Swapping side chains on a minibinder for molybdopterin synthase

The target is the catalytic subunit of molybdopterin synthase from Pseudomonadota.

Target sequence: MAVRVQSEDFDAGAEIARLRQGDPKVGAVAAFIGVARDVNDGAAVATLSLEYYPGMTEKALEGIVAEARSRWRLIDVLVVHRVGELKPTDQIVLVAVTSEHRGDAFAACEFLMDYLKTRAPFWKKEATTGGERWVEARGSDDRAASRWNSDGSGERNAEGQNTAPEQTRKTHVG

Starting binder: QELVERFREEGPEGHIAELEVSRENGKLRGSFFLANRKRPERFEVFSKPVASLDEAREFLREWVER

Predicted structure:
Amino acid sequence: MAVRVQSEDFDAGAEIARLRQGDPKVGAVAAFIGVARDVNDGAAVATLSLEYYPGMTEKALEGIVAEARSRWRLIDVLVVHRVGELKPTDQIVLVAVTSEHRGDAFAACEFLMDYLKTRAPFWKKEATTGGERWVEARGSDDRAASRWNSDGSGERNAEGQNTAPEQTRKTHVG
Amino acid sequence: QELVERFREEGPEGHIAELEVSRENGKLRGSFFLANRKRPERFEVFSKPVASLDEAREFLREWVER
Repeated sequence: MAVRVQSEDFDAGAEIARLRQGDPKVGAVAAFIGVARDVNDGAAVATLSLEYYPGMTEKALEGIVAEARSRWRLIDVLVVHRVGELKPTDQIVLVAVTSEHRGDAFAACEFLMDYLKTRAPFWKKEATTGGERWVEARGSDDRAASRWNSDGSGERNAEGQNTAPEQTRKTHVG
Repeated sequence: QELVERFREEGPEGHIAELEVSRENGKLRGSFFLANRKRPERFEVFSKPVASLDEAREFLREWVER
């Protein structure tokens, strides 16, 4: 299964190796590992708690994978995302992609992370000595995702002119 | 863009799957969200054209069930 949402840690090296082993057509592997950072907001070391919508978060991720496969020629795709309590240095997410050529692997890996951060429901709560709070998406994440809207009305000129309203992608999950 | 209708399926623990149908330039578009009543953020999973409100309602039902 290309998508897993789980509380348990994962062995990223083993997962990455598995994707290319025995397949002579793989010419490239691209992977990204998201790691929990030490959040310092004037309090002690923070912990993270990640919640998800069981069944539905997985379907959303599967739709994102399907869209990546529609845009690039990919051999294999793996997305493993953790939920539950995480501490600084814990692995949060692995995105790994195999393809014949490196361009497809790099682009798809980046696309998957950009879309995952904005379209897959993971509610993040930070715990500090000052209390707990739910963390919301950042504008930089939205901007990263919007660059993949090649058919949108938000045109940019070479001088970095702001874009028109974003057009939605044709993606059908389920 | 004008909101025409909102279809909602509720899940356990406050979870919500919701399809908002809007009209733009005479055409209907469904935007699909996953949310939770007790959490501040909702996530737009995708958006697509739909031919009718009946199509949109059926799509939500099928997506949630599959």

Every structure and outcome here is a computed prediction, with no lab measurement behind it.

The first trial makes two swaps in the binder, Glu41Gly and Trp63Met. Glu41, in a loop, lies against the target's Glu136 and Ala137 and hydrogen bonds to its Trp123 and Ala137. Trp63, on the helix, rests on the target's Met56 and Lys59. The variant ranks far worse and cannot be placed reliably on the target. Glycine may loosen the loop, and methionine lacks tryptophan's broad ring, so either could be responsible.

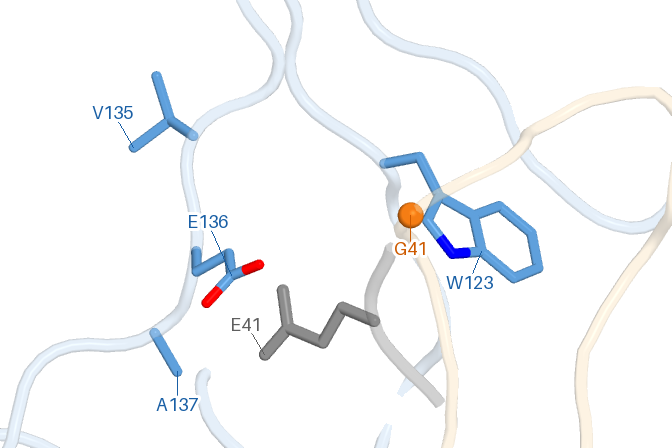
Glu41Gly overlaid on the starting pose near the target's Trp123, Glu136 and Ala137, with the old side chain gray, the new one orange and target residues blue. Here and below, any dashes link polar atoms that lie close in one sampled model; a bond that most other predictions lack is treated as absent in the text.

The starting design, still the current lead, next receives Arg39Gln and Arg66Met. Loop residue Arg39 forms a salt bridge with the target's Glu51 and lies against its Trp123 and Trp134, while Arg66 hydrogen bonds through its backbone to target Lys59. Predicted binding is much weaker. Gln39 keeps the tryptophan contacts and hydrogen bonds to Glu51 and Trp123, but Met66 makes no lasting contact. Giving up the charge pair is a plausible cost.

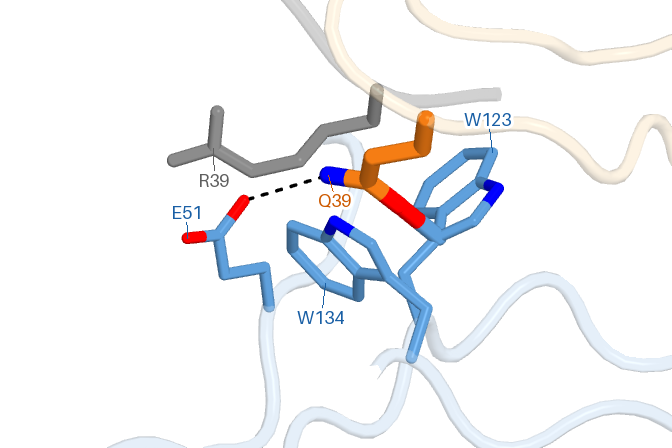
Arg39Gln beside the target's Glu51, Trp123 and Trp134.

Trial 3 pairs Lys38Arg, at a loop position with no regular target contact, with Glu41Gly, beside the target's Glu136 and Ala137. The calculation strongly disfavors it, and no dependable pose emerges. Since lysine to arginine is a mild change, suspicion falls on the glycine.

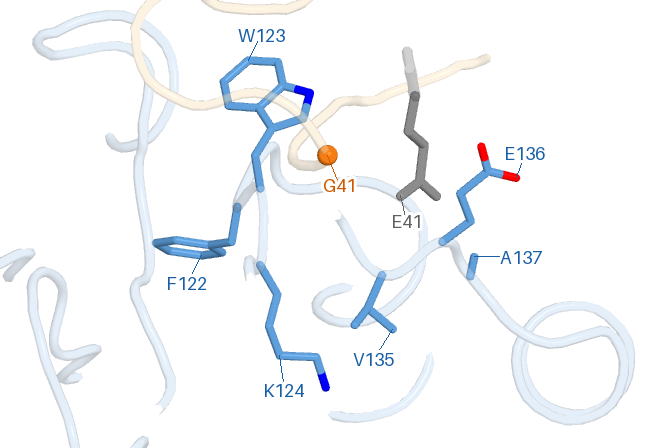
Glu41Gly overlaid on the starting pose, with the target's Phe122 to Lys124 and Val135 to Ala137.

Phe59Tyr and Val64Arg both alter the binder's helix. Phe59 has no consistent contact with the target, whereas Val64 touches target Met56 and makes a backbone hydrogen bond to target Lys59. This design ranks worse. Tyr59 stays out of the interface, and Arg64 keeps the hydrogen bond but loses Met56. A small nonpolar side chain probably suits that methionine better than a long charged one.

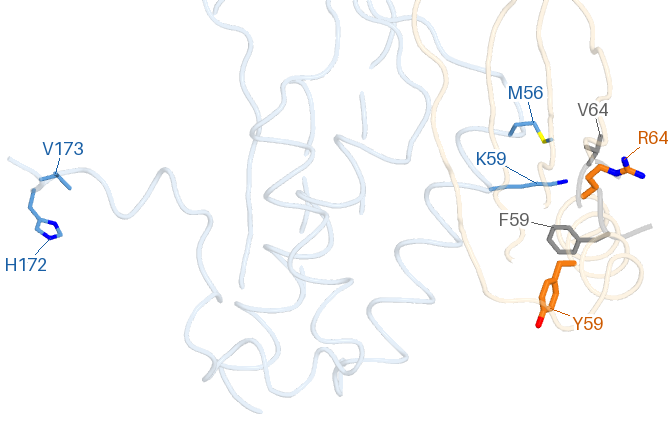
Val64Arg and Phe59Tyr, with the target's Met56, Lys59, His172 and Val173.

Trial 5 tries Leu34Ile and Arg66Lys. Leu34, on the third strand, sits against the target's Tyr53, Met56 and Pro121, and Arg66 has its backbone bond to target Lys59. The modelled interface deteriorates sharply, leaving no trustworthy pose. Both swaps look conservative, but isoleucine branches closer to the backbone than leucine and may fit this nonpolar patch poorly.

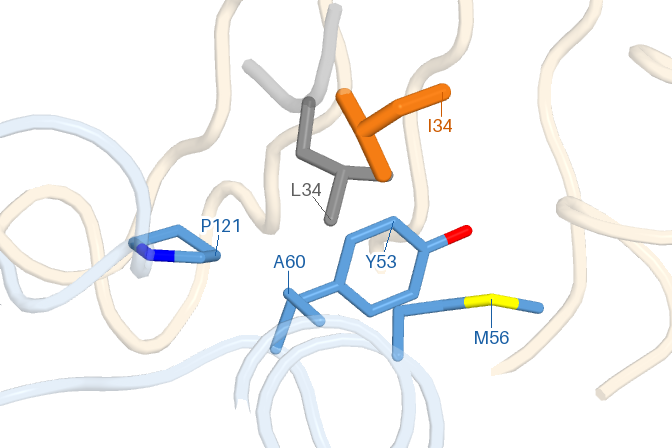
Leu34Ile overlaid on the starting pose, among the target's Tyr53, Met56, Ala60 and Pro121.

Next come Lys38Arg and Glu41Arg. Lys38 stays clear of the target, while Glu41 meets its Trp123, Glu136 and Ala137. Predicted binding is stronger, and both swaps enter the current lead. Arg38 makes no lasting contact. Arg41 still touches all of those residues, but its hydrogen bond goes to the backbone of target Lys117 instead of Ala137. It also replaces a negative charge with a positive one beside Glu136, which makes it the likelier contributor, although neither swap is tested alone.

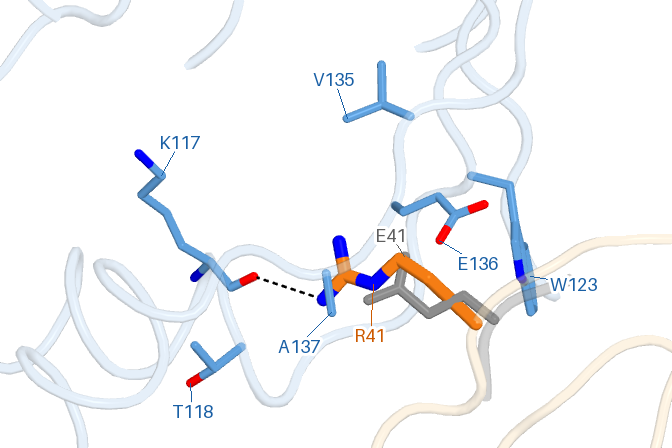
Glu41Arg with the target's Lys117, Thr118, Trp123, Glu136 and Ala137.

Trial 7 changes the fourth strand with Val45Gln and Phe46His. Val45 touches the target's Ala60 and makes a backbone hydrogen bond to its Arg119, which Phe46 only grazes. The variant ranks far below the current lead and has no reliable placement. Two more polar side chains may weaken the nonpolar contact at Ala60 or unsettle the strand itself.

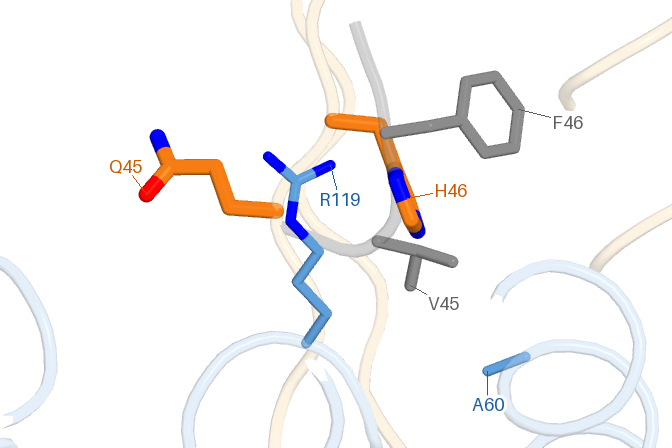
Val45Gln and Phe46His overlaid on the current lead's pose, near the target's Ala60 and Arg119.

Ala35Tyr comes with Phe43Leu. Ala35 just brushes the target's Tyr53 and Trp123, while Phe43, on the fourth strand, spreads across the target stretch from Arg119 to Trp123. Predicted binding is reduced. Tyr35 remains marginal, and Leu43 holds on to Pro121 alone. The binder's Arg41 gains a hydrogen bond to the backbone of target Phe122, but that apparently cannot make up for the surface the ring covered.

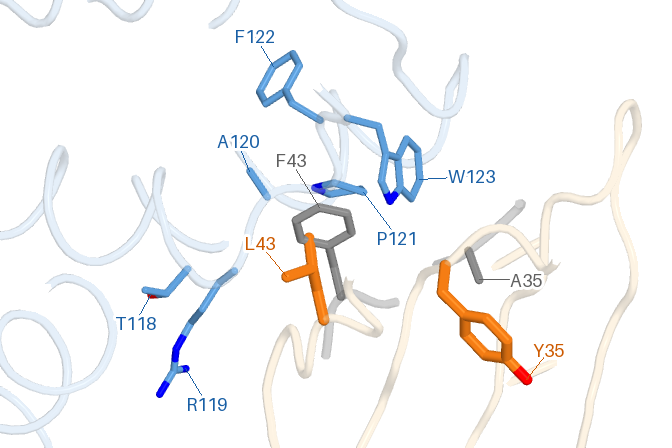
Phe43Leu and Ala35Tyr, with the target's Thr118 to Trp123.

Trial 9 combines Arg41Gly and Arg66Asn. Arg41 links the target's Lys117, Trp123, Glu136 and Ala137, and Arg66 bonds to its Lys59. The result ranks far worse, without a credible pose. Glycine again accompanies the loss of a defined complex, perhaps because it offers neither reach nor restraint to the loop.

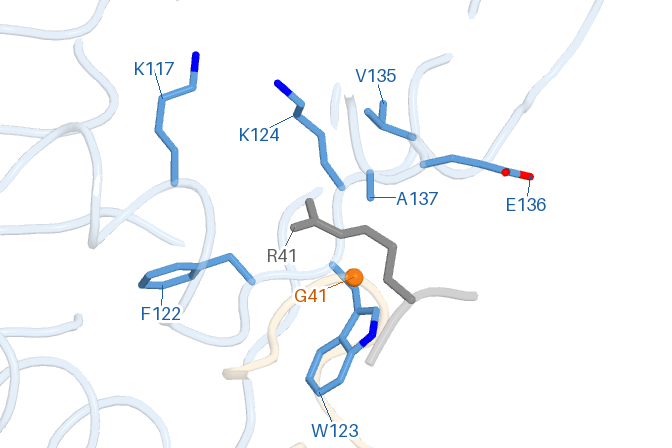
Arg41Gly overlaid on the current lead's pose, near the target's Lys117, Trp123, Glu136 and Ala137.

Phe43Tyr adds a hydroxyl to the ring lying on the target's Arg119 to Trp123, and Val64Ala trims the side chain touching its Met56. The calculation disfavors the pair. Tyr43 hydrogen bonds to the backbone of Phe122 but no longer rests against that residue, and Ala64 scarcely reaches Met56. The binder's Arg41 also leaves target Glu136, and its Arg66 comes close to the like charge of target Lys59. These changes seem to outweigh the new bond.

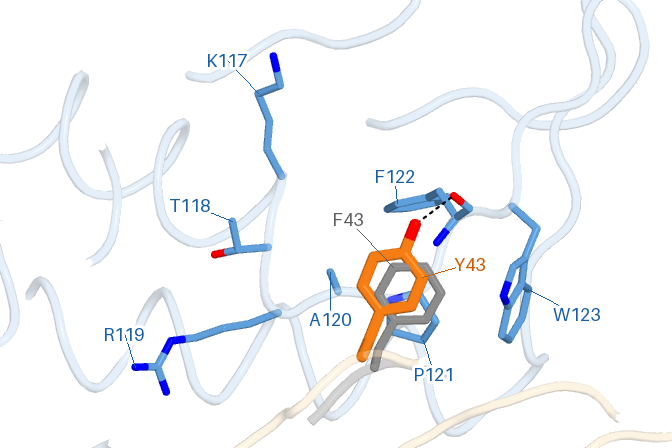
Phe43Tyr beside the target's Lys117 to Trp123.

Trial 11 makes Ala35Val, at the fringe of the target's Tyr53 and Trp123, and Arg39Tyr, at the salt bridge to its Glu51. Predicted binding is much weaker. Val35 adds little, and the binder's His15 gains a hydrogen bond to the backbone of target Tyr52. Tyr39 lies against the target's Glu51, Trp123 and Trp134 but, like glutamine, has no charge to pair with the glutamate. Both results suggest that the positive charge matters.

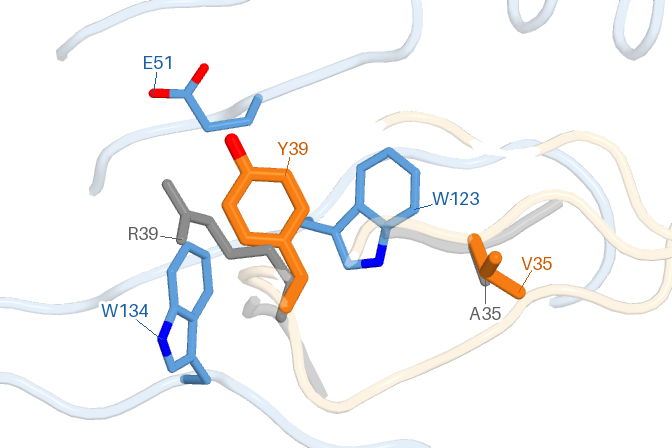
Arg39Tyr and Ala35Val, with the target's Glu51, Trp123 and Trp134.

Arg41Ile is tried with Phe43Tyr, replacing the side chain that reaches target Lys117 and the ring over target Pro121. The modelled interface deteriorates. Tyr43 keeps the ring's contacts and bonds to the backbone of target Phe122. Ile41 stays with the target's Trp123 and Glu136 but loses Lys117 and Ala137, probably because it is short and its side chain cannot donate a hydrogen bond.

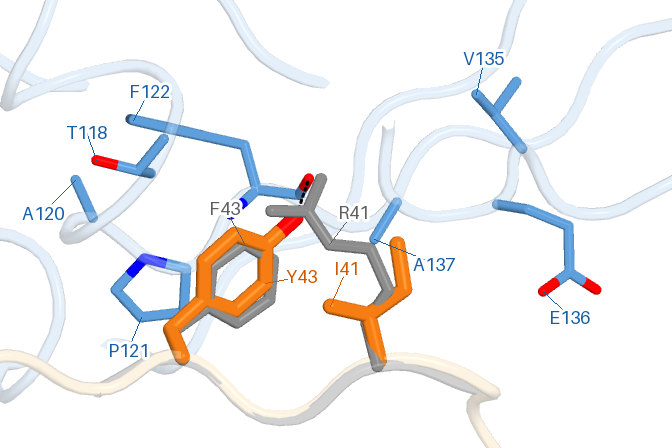
Phe43Tyr and Arg41Ile, with target residues including Pro121, Phe122, Glu136 and Ala137.

Trial 13 revisits the same two residues and their target partners with Arg41Tyr and Phe43Tyr. It too ranks worse. Tyr43 behaves as before, while Tyr41 leans on the target's Val135 and Glu136 without bonding to Lys117. The binder's Asn36 also loses target Trp123, and its Val45 loses the bond to target Arg119. Bulk alone does not appear to replace arginine.

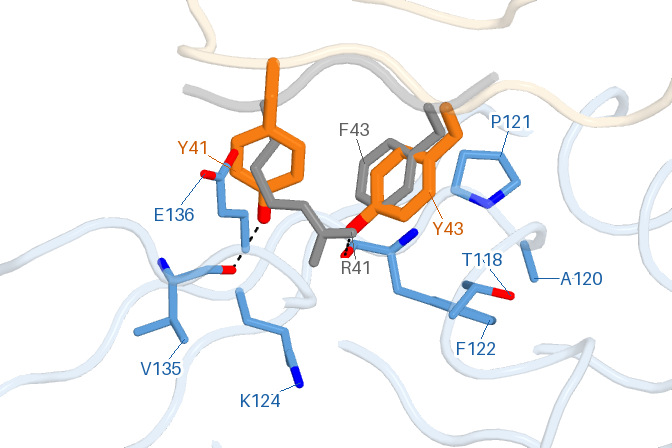
Phe43Tyr and Arg41Tyr, with target residues including Pro121, Phe122, Val135 and Glu136.

Glu44Leu and Glu65Arg replace two acidic residues. Glu44, on the fourth strand, skims the target's Thr118 and Arg119, and Glu65, near the chain's end, skims its Lys59. Predicted binding is essentially unchanged, so the current lead stands. Leu44 is just as peripheral and Arg65 makes no regular contact, which probably explains why such different chemistry matters so little.

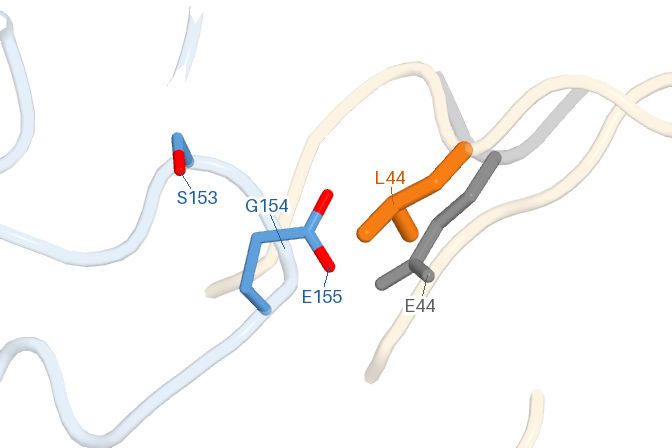
Glu44Leu with the target's Ser153, Gly154 and Glu155.

Trial 15 introduces Gly11Leu and Leu34Phe. Gly11, on the first strand, hardly meets the target's Tyr53, and Leu34 sits against its Tyr53, Met56 and Pro121. The modelled interface improves, and both swaps are carried into the current lead. Leu11 lightly touches Tyr53 and Met56, while Phe34 keeps leucine's partners and adds target Trp123.

The neighbors adjust too: the binder's Phe32, Pro40 and Val45 gain contact with the target's Met56, Glu136 and Pro121, respectively. In exchange, binder Phe43 leaves target Phe122, and binder Arg41 and Val45 give up their backbone hydrogen bonds. Fuller coverage of the nonpolar patch is a likely reason for the gain, though it cannot be assigned to one swap.

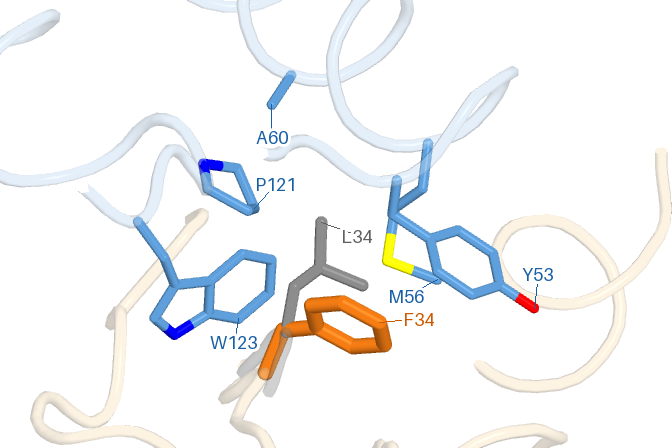
Leu34Phe among the target's Tyr53, Met56, Ala60, Pro121 and Trp123.

Phe43Tyr now comes with Phe46Gly. Phe43 covers the target's Arg119 to Pro121 and Trp123, while Phe46 only brushes Arg119. The calculation strongly disfavors this variant. Tyr43 adds target Thr118 and the bond to the Phe122 backbone, Gly46 loses touch, and the binder's Pro40 loses a backbone bond to target Trp123. The contacts hardly explain so large a drop, but glycine may destabilize the strand.

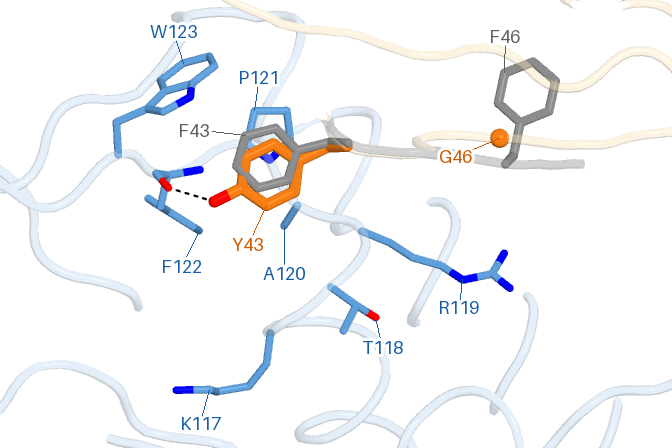
Phe43Tyr and Phe46Gly, with the target's Lys117 to Trp123.

Trial 17 makes Arg41Gln and Val45Thr. Arg41 engages the target's Lys117, Glu136 and Ala137, and Val45 rests on its Ala60 and Pro121. Predicted binding is greatly reduced, and the binder shifts position. Gln41 merely grazes target Thr118, while Thr45 ends up against target Trp134. Removing a charge and putting a hydroxyl into a nonpolar contact may have loosened two anchors at once.

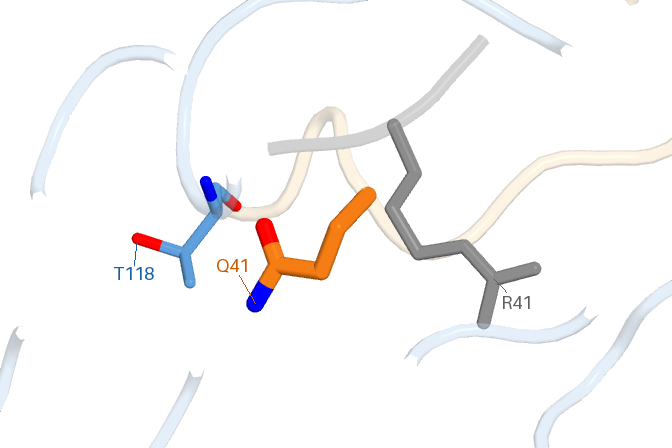
Arg41Gln near the target's Thr118, with the earlier binder overlaid on the variant's pose.

Arg41Gly and Trp63Met follow, removing the arginine that reaches target Lys117 and the ring that now spans the target's Met56, Lys59 and Ala60. The design ranks far worse, and its position on the target is unresolved. This echoes the first trial, so the changes around binder position 34 do not seem to compensate for these two swaps.

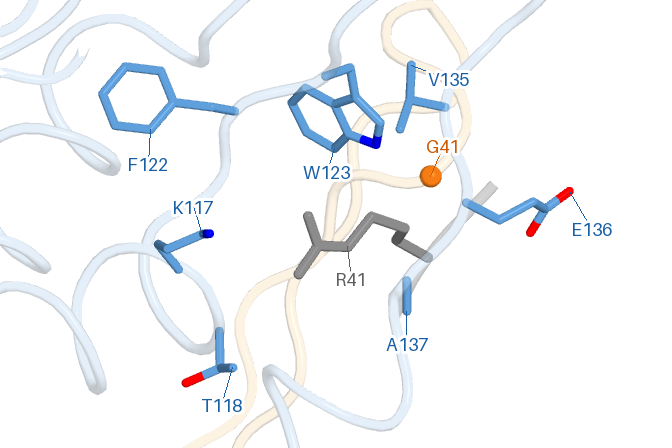
Arg41Gly overlaid on the current lead's pose, near the target's Lys117, Trp123, Glu136 and Ala137.

Trial 19 pairs Leu11Gln with Glu44Ile. Leu11 lightly touches the target's Tyr53 and Met56, and Glu44 its Thr118 and Arg119. Predicted binding is much weaker. Gln11 settles against Tyr53 and Ile44 remains peripheral, while binder Phe43 regains target Phe122 and binder Val45 loses target Pro121. These modest changes do not account well for the result. Leucine's earlier tolerance at position 44 points tentatively to the loss of Leu11, though isoleucine may behave differently.

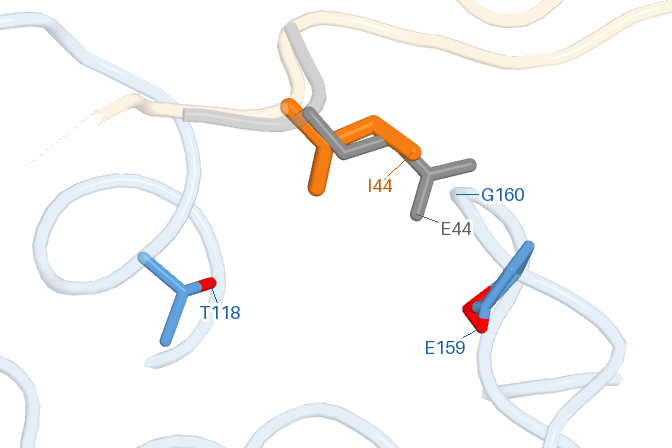
Glu44Ile with the target's Thr118, Glu159 and Gly160.

The best design overall comes from trial 15 and carries Gly11Leu, Leu34Phe, Lys38Arg and Glu41Arg. It ranks far better than the start, and its interface is predicted with confidence.

Final binder: QELVERFREELPEGHIAELEVSRENGKLRGSFFFANRRRPRRFEVFSKPVASLDEAREFLREWVER

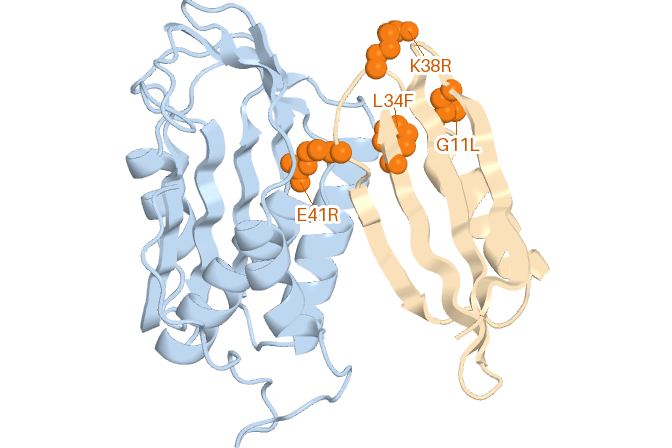
The whole final complex, with the target pale blue, the binder pale orange and the side chains that differ from the start as orange spheres.

For this target, the predictions favor a nonpolar center over its Tyr53, Met56, Ala60, Pro121 and Trp123. The binder supplies phenylalanines at 32, 34 and 43, valine at 45 and tryptophan at 63, with leucine at the edge at 11. Its His15, Asn36 and Pro40, never varied here, add to the contact around target Trp123. Beside that center, the predictions favor arginine at binder position 39, paired with target Glu51, and at 41, lying along target Glu136 and reaching the backbone of Lys117.

Because every swap has a partner, the cautions are inferences. The clearest is to avoid glycine at binder position 41, which never yields a reliable pose. The calculation also disfavors variants with uncharged residues at 39 or 41, polar ones at 11 or 45, isoleucine at 34, leucine at 43 or methionine at 63, and those that replace Phe46, Val64 or Arg66. Tyrosine at 43 repeatedly adds a hydrogen bond without appearing in any improved design, so the predictions favor keeping phenylalanine there.